Nanobody variants against a DUF86 domain-containing protein

The target was a DUF86 domain-containing protein from Alphaproteobacteria.

Target sequence: MTPLLSDPNDAAFVFEMHRSLEDIAALVADRVPQAFLSDRAKPHALATHFLTLGEAANRISRETWALYPQIEWQRIANLRHLIAHEYRKIDHAELWKIATTDAPGLARALPKPPPPADIL

Starting nanobody, numbered sequentially along the chain: QWQLVESGGGLVQAGGSLRLSCTASGRISSIRYMGWYRQTAGNEREWVAYIFSSGTTNYADSVKGRFTISRDNAKNTVYLQMNSLKPEDTAVYYCAAGPPRLSGDIRLISDLSWGQGTPVTVSS

Predicted structure:
């Protein structure tokens, strides 16, 4: 295990990214895009989970970003801005595609820190 | 707001094994985060292992290679298999579960649900 996550704040936000990715995975677990797109609530819930993912990524230090160059940190952090400011323009089918094709790879690529110490 | 009940603790000789169980009152498949923690008298609770709903796991360095966390959704139970036990593993072991996140809410895992604890004593 690398020492890259010795900063407890960065480790906490990487841990929160994992939680968001777990919620994303559960929401699209059946892998049926037509059922997802026709659901009244699921596209909005997915957008919100991506917002949470992007917010967590944005709060991680640039030093930590540089240690994992294979992760598209800025693209992930931009989801926060895109969803918060252009919500009506969000293509739900594109979000579903990201959730089923890109998000699993991100979950595998992220470091797996211990849980935040301040939860105790 | 999950109710968690631990079992499987006890007294064991060094080098021995125990399996701890944690049964949840709701479906554990809807719980994104489950973890095991332990505490010795006069010390802070320390993290031991976690498992996410996807099956992703991690372990504290002190137990890596000796302990295994797993989930059985059909039995609504999370397990901690503890092998090659050492006297320093003596502690009260607690199961923890993270609540579902509210949509749009980003926050740290500060509101875990906890079990009552199950004591483990490893004698030399």
């Amino acid at each position: 295990m690398t020492p890259l996550l010795s900063d407890p704040n960065d480790a906490a936000f990487v841990f929160e990214m994992h939680r968001s990715l777990e919620d994303i995975a559960a929401l699209v677990a059946d892998r049926v895009p037509q059922a997802f797109l026709s659901d009244r609530a699921k596209p909005h819930a997915l957008a919100t989970h991506f917002l949470t993912l992007g917010e967590a990524a944005n709060r991680i230090s640039r030093e930590t970003w540089a240690l994992y160059p294979q992760i598209e940190w800025q693209r992930i952090a931009n989801l926060r801005h895109l969803i918060a400011h252009e919500y009506r323009k969000i293509d739900h089918a594109e979000l579903w595609k990201i959730a089923t094709t890109d998000a699993p790879g991100l979950a595998r690529a992220l470091p797996k820190p211990p849980p935040p110490a301040d939860i105790l | 707001q999950w109710q968690l009940v631990e079992s499987g603790g006890g007294l064991v000789q060094a080098g021995g094994s125990l399996r701890l169980s944690c049964t949840a009152s709701g479906r554990i498949s809807s719980i994104r985060y489950m973890g095991w923690y332990r505490q010795t008298a006069g010390n802070e609770r320390e993290w031991v292992a976690y498992i996410f709903s996807s099956g992703t796991t991690n372990y504290a360095d002190s137990v890596k290679g000796r302990f295994t966390i797993s989930r059985d959704n059909a039995k609504n139970t999370v397990y901690l298999q503890m092998n090659s036990l050492k006297p320093e593993d003596t502690a009260v072991y607690y199961c923890a579960a993270g609540p579902p996140r509210l949509s749009g809410d980003i926050r740290l895992i500060s509101d875990l649900s906890w079990g009552q604890g199950t004591p483990v004593t490893v004698s030399s």

Every structure and binding outcome described here was computed, and none was measured.

Trial 1 applied N58→D + R101→Y to the starting nanobody and was predicted to destabilize the complex severely. Binder N58 had hydrogen-bonded to the backbone of target K112, while R101 in CDR3 had formed a salt bridge with target E16, hydrogen-bonded to S20 and lain against R19. The variant could not be placed reliably on the target. Losing those polar bonds was a plausible cause, but neither swap could be blamed alone, and the start remained the working design.

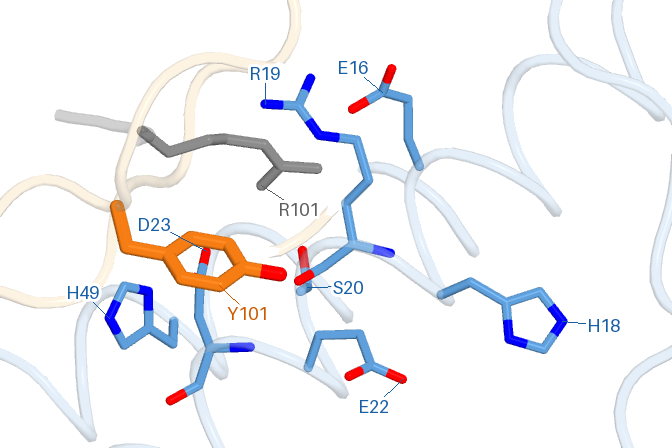
R101→Y, with the variant laid onto the earlier pose, shows the old side chain in gray, the new one in orange and target residues including E16, R19 and S20 in blue. The close-ups each come from a single predicted structure, whose polar contacts are dashed; a bond that most other predictions lack is treated as absent in the text.

Trial 2, R101→L + I109→V, was predicted to weaken binding greatly. Leucine could not supply the arginine's salt bridge to target E16, and valine shortened a side chain that had rested on target F15, R19 and I119. No dependable pose emerged. The first two trials both removed binder R101, which suggested that it mattered, although it was never swapped alone.

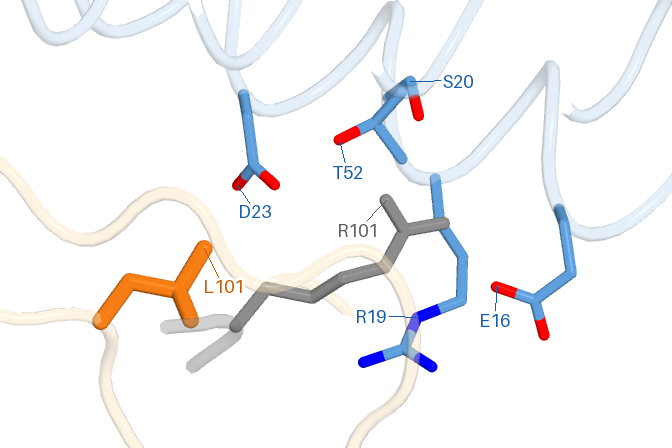
R101→L is shown with the variant laid onto the earlier pose, near target E16, R19, S20 and D23.

Trial 3 introduced L102→R + L108→T, which was predicted to boost binding and became the working design. Both positions lay in CDR3. Binder position 102 had no consistent target contact with either side chain. Binder L108 had sat against target A12 and E16, whereas T108 only grazed R19, and the backbone hydrogen bond from binder P99 to target R19 was lost. These contacts did not explain the gain, though polar residues may have suited the loop better than two leucines.

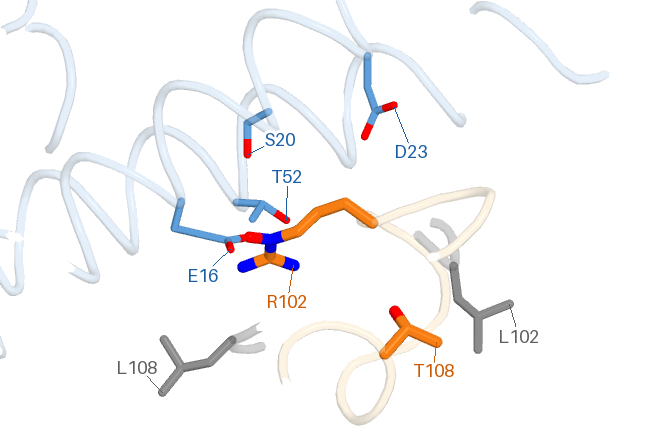
L102→R + L108→T is shown with the old binder laid onto the new pose, beside target E16, S20, D23 and T52.

In trial 4, G98→A was predicted to stabilize the complex and was carried forward. This CDR3 glycine had made no lasting contact, and the alanine only brushed target R19. Alanine allows fewer backbone conformations than glycine, so the benefit may have come from a steadier loop.

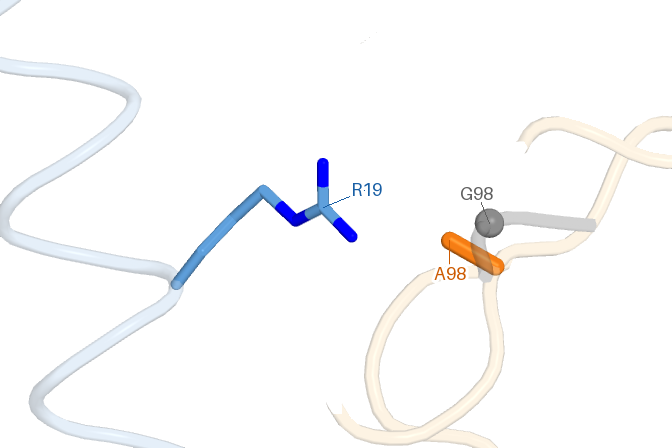
G98→A is shown beside target R19.

Trial 5 combined Y33→F + F52→Y and was predicted to diminish binding sharply. Binder Y33 in CDR1 had leaned on target F15, and F52 in CDR2 had covered the helical patch of target F15, H18, R19 and E22. The swaps removed one hydroxyl and added another, and the variant had no trustworthy pose. This trial alone could not separate their effects.

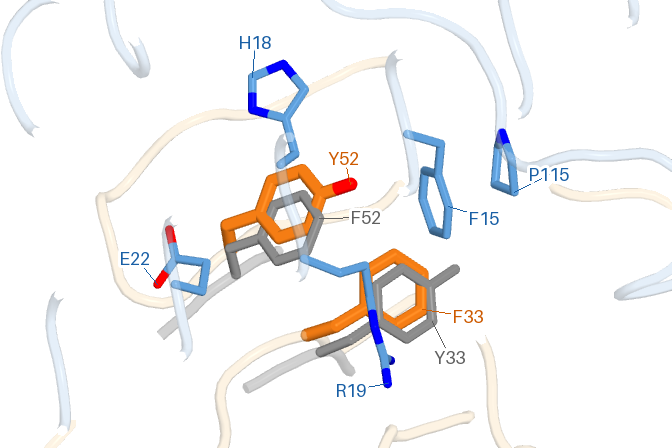
Y33→F + F52→Y is shown with target F15, H18, R19, E22 and P115.

Trial 6, S54→I in CDR2, was predicted to weaken binding. The serine had hydrogen-bonded to target E22 through both its backbone and its side chain, while isoleucine merely rested against that glutamate. Elsewhere, binder S53, S103 and T108 gained contacts, and binder Y37 lost its contact with target L120. Replacing a carboxylate's hydrogen-bond partner with hydrocarbon probably outweighed the gains.

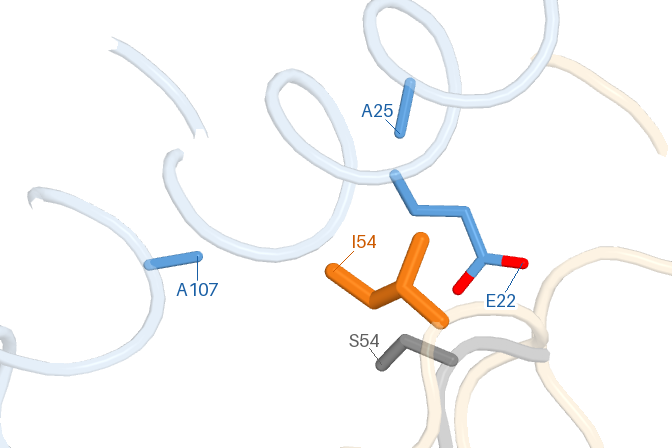
S54→I is shown near target E22, A25 and A107.

Trial 7 made Y33→F alone, and predicted binding stayed about the same, so the working design kept tyrosine. Either ring lay against target F15, although binder Y37 again lost touch with target L120. The hydroxyl of Y33 therefore looked dispensable. By inference, the loss in trial 5 came from F52→Y or from the two swaps acting together.

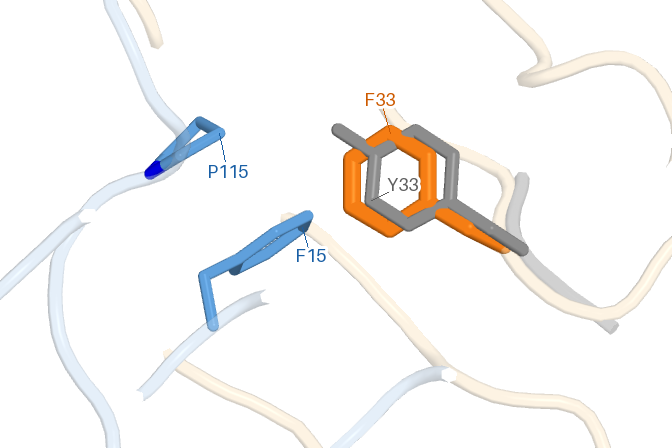
Y33→F is shown with target F15 and P115.

In trial 8, I109→V left the predicted stability of the complex essentially unchanged and was not kept. In this working design the isoleucine contacted target I119, while valine reached F15, P116 and I119. Binder S103 also gained a contact with target T48, and binder T108 a backbone hydrogen bond to target R19, without evident benefit. The tolerance of valine pointed toward R101→L as the likelier problem in trial 2.

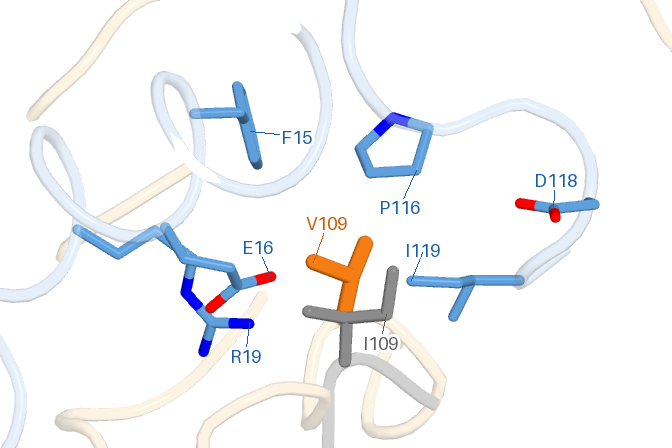
I109→V is shown among target F15, E16, R19, P116 and I119.

Trial 9, T57→D in CDR2, was predicted to strengthen binding and joined the working design. Both threonine and aspartate made only marginal contact with target K112. A negative charge near that lysine could have added attraction, but no salt bridge appeared, and the contacts left the gain unexplained.

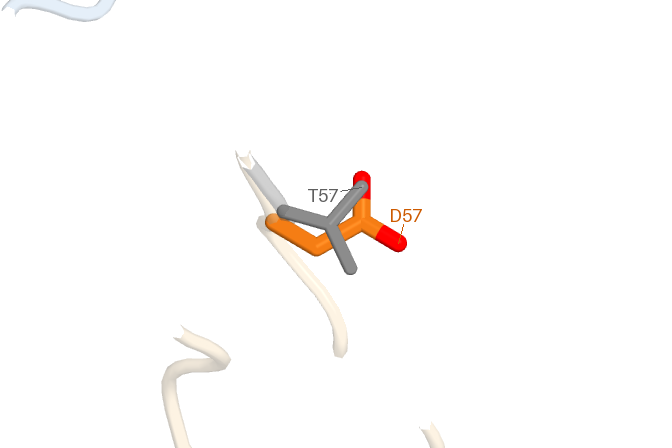
T57→D is shown with no target residue close enough to draw.

Trial 10 restored the starting leucine with T108→L, a swap predicted to destabilize the complex. Threonine had skimmed target E16 and R19, and leucine skimmed only R19. This isolated one half of trial 3 and supported a contribution from T108, perhaps because a small polar side chain suited these charged neighbours. The contribution of binder R102 remained unknown.

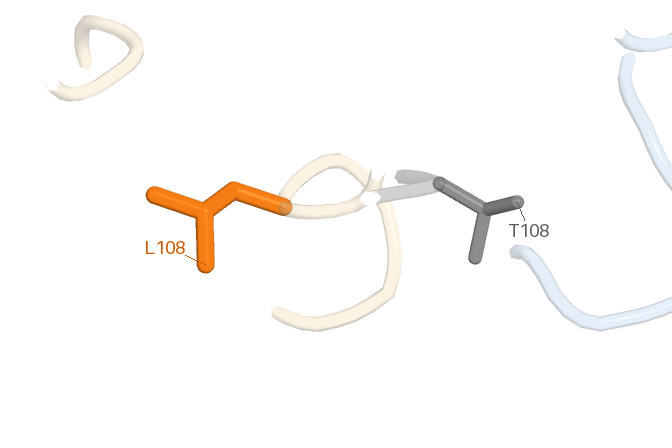
T108→L is shown with the old binder laid onto the new pose and no target residue near enough to draw.

In trial 11, S54→R was predicted to diminish binding. Arginine kept the backbone hydrogen bond to target E22, formed a salt bridge with it and reached target A25. Binder D57 gained a backbone hydrogen bond to target K112, while binder I109 lost contact with target I119. Even a complementary charge did not make up for serine, possibly because the long side chain shifted the fit elsewhere.

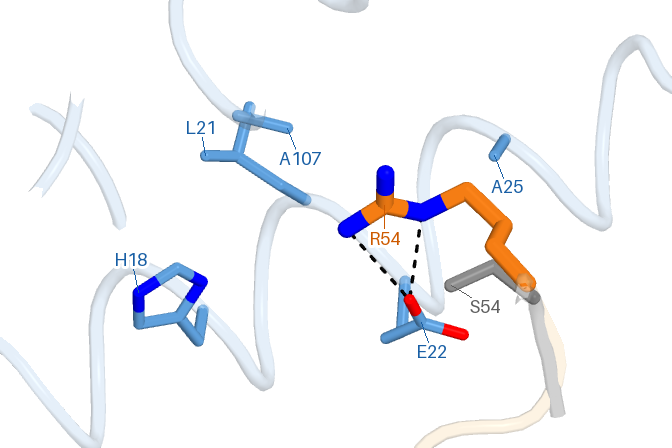
S54→R is shown near target H18, L21, E22 and A25.

Trial 12, F52→N, was predicted to destabilize the complex greatly. The phenylalanine had spanned target F15, H18, R19 and E22, and with asparagine the binder had no reliable placement. A small amide presumably could not replace the broad nonpolar face of the ring. Taken with trial 5, this suggested a site that favored a ring without polar groups.

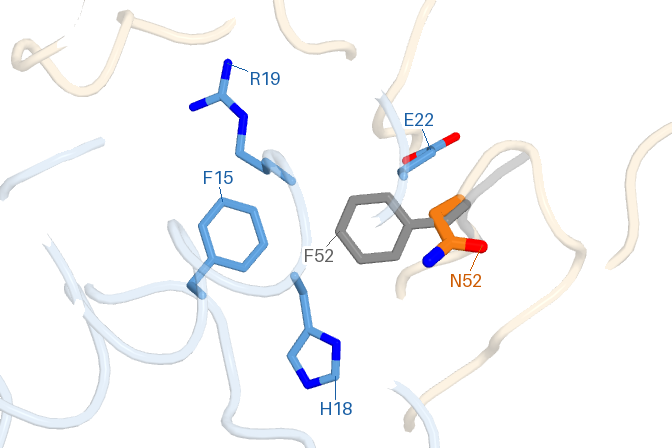
F52→N is shown against target F15, H18, R19 and E22.

Trial 13 repeated I109→V, now with binder D57 present, and was predicted to leave binding much as it was. Here isoleucine contacted target F15, R19 and I119 and made a backbone hydrogen bond to E16, whereas valine kept only I119. New interactions may have compensated: binder R32 and R101 gained contacts with target D23, and binder D111 formed a salt bridge with target R19. The working design retained isoleucine.

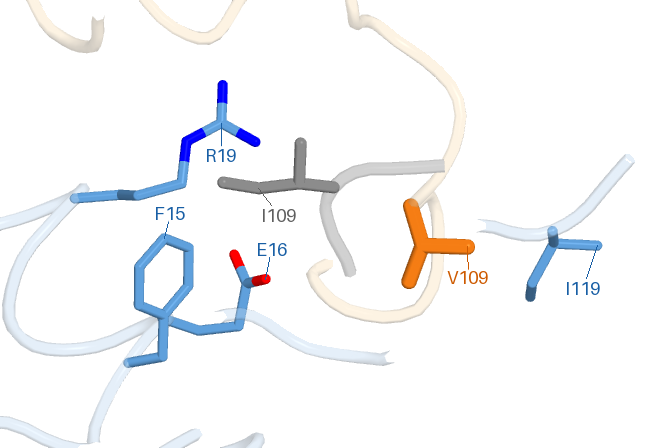
I109→V is shown with target F15, E16, R19 and I119.

Trial 14, I106→W in CDR3, made no clear difference to predicted binding and was not adopted. Isoleucine had lain on target T52, E55 and A56. Tryptophan kept target T52 and exchanged the others for F13 and R59. This surface apparently had room for a larger hydrophobic group but did not reward it.

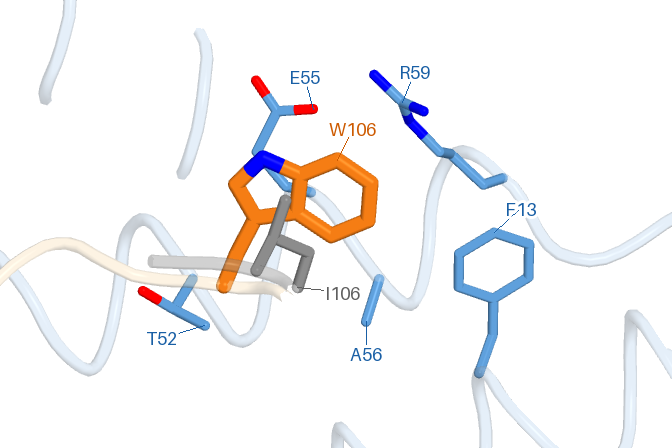
I106→W is shown with target F13, T52, E55, A56 and R59.

Trial 15 paired R32→A + Y50→R and was predicted to weaken binding drastically. Binder R32 in CDR1 had touched target E22 and formed a salt bridge with D23. Binder Y50 in CDR2 had nestled against target F15, P114 and P115 and hydrogen-bonded to the backbone of P113. The variant's pose was too uncertain to interpret, and the missing salt bridge, the replaced ring or both could have been responsible.

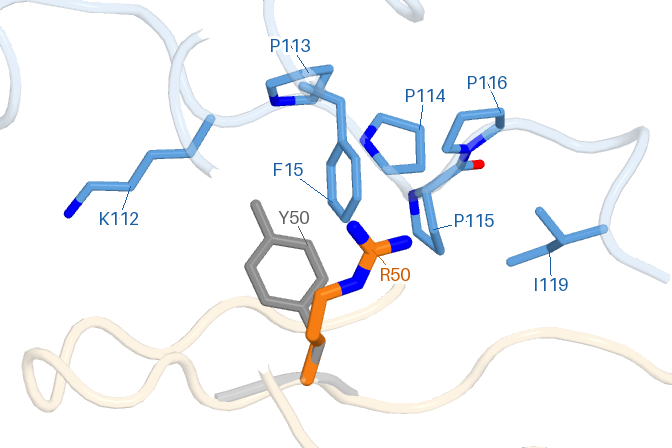
Y50→R is shown with the variant laid onto the earlier pose, near target F15, P113, P114 and P115.

In trial 16, S54→D was predicted to diminish binding severely. The serine's hydrogen bonds to target E22 gave way to a carboxylate close to that negative side chain, and binder N58 no longer lay against target K112. Charge repulsion probably explained why aspartate cost more than isoleucine or arginine had.

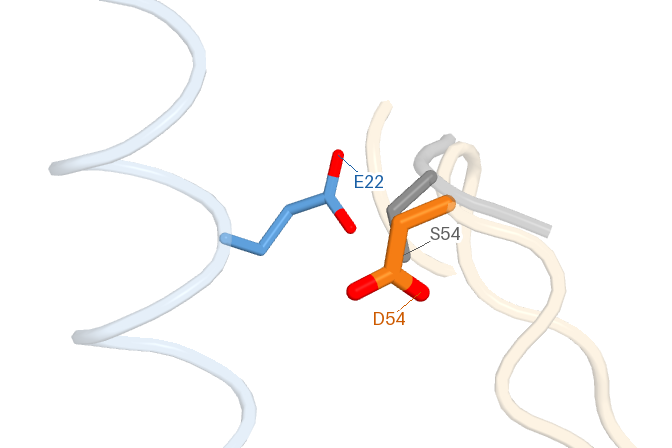
S54→D is shown beside target E22.

The best design overall was the working design from trial 9, carrying T57→D + G98→A + L102→R + L108→T. Together these swaps were predicted to strengthen binding greatly over the start, and the modelled interface was moderately confident.

Final sequence: QWQLVESGGGLVQAGGSLRLSCTASGRISSIRYMGWYRQTAGNEREWVAYIFSSGTDNYADSVKGRFTISRDNAKNTVYLQMNSLKPEDTAVYYCAAAPPRRSGDIRTISDLSWGQGTPVTVSS

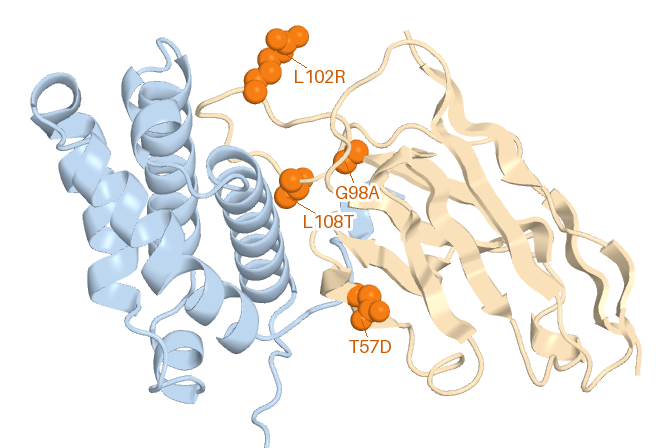
The whole final complex is shown with the target in pale blue, the binder in pale orange and the side chains that differ from the start as orange spheres.

The predictions favored a binder with aromatic side chains around target F15: phenylalanine at 52 against the helix, either tyrosine or phenylalanine at 33, and probably tyrosine at 50 against the proline-rich loop. They favored serine at binder position 54, hydrogen-bonding to target E22 alongside binder S53. Binder R32 and R101 paired with target D23 and E16 and appeared worth keeping, although the evidence for them, as for Y50, came only from double swaps. Binder positions 106 and 109 supplied hydrophobic contact and tolerated tryptophan and valine, respectively.

The predicted gains came from binder positions with little direct contact, namely aspartate at 57, alanine at 98 and threonine at 108, with R102 carried along but never tested alone. The predictions argued against leucine at 108, against a polar replacement for F52, and against bulky or, above all, acidic side chains at 54.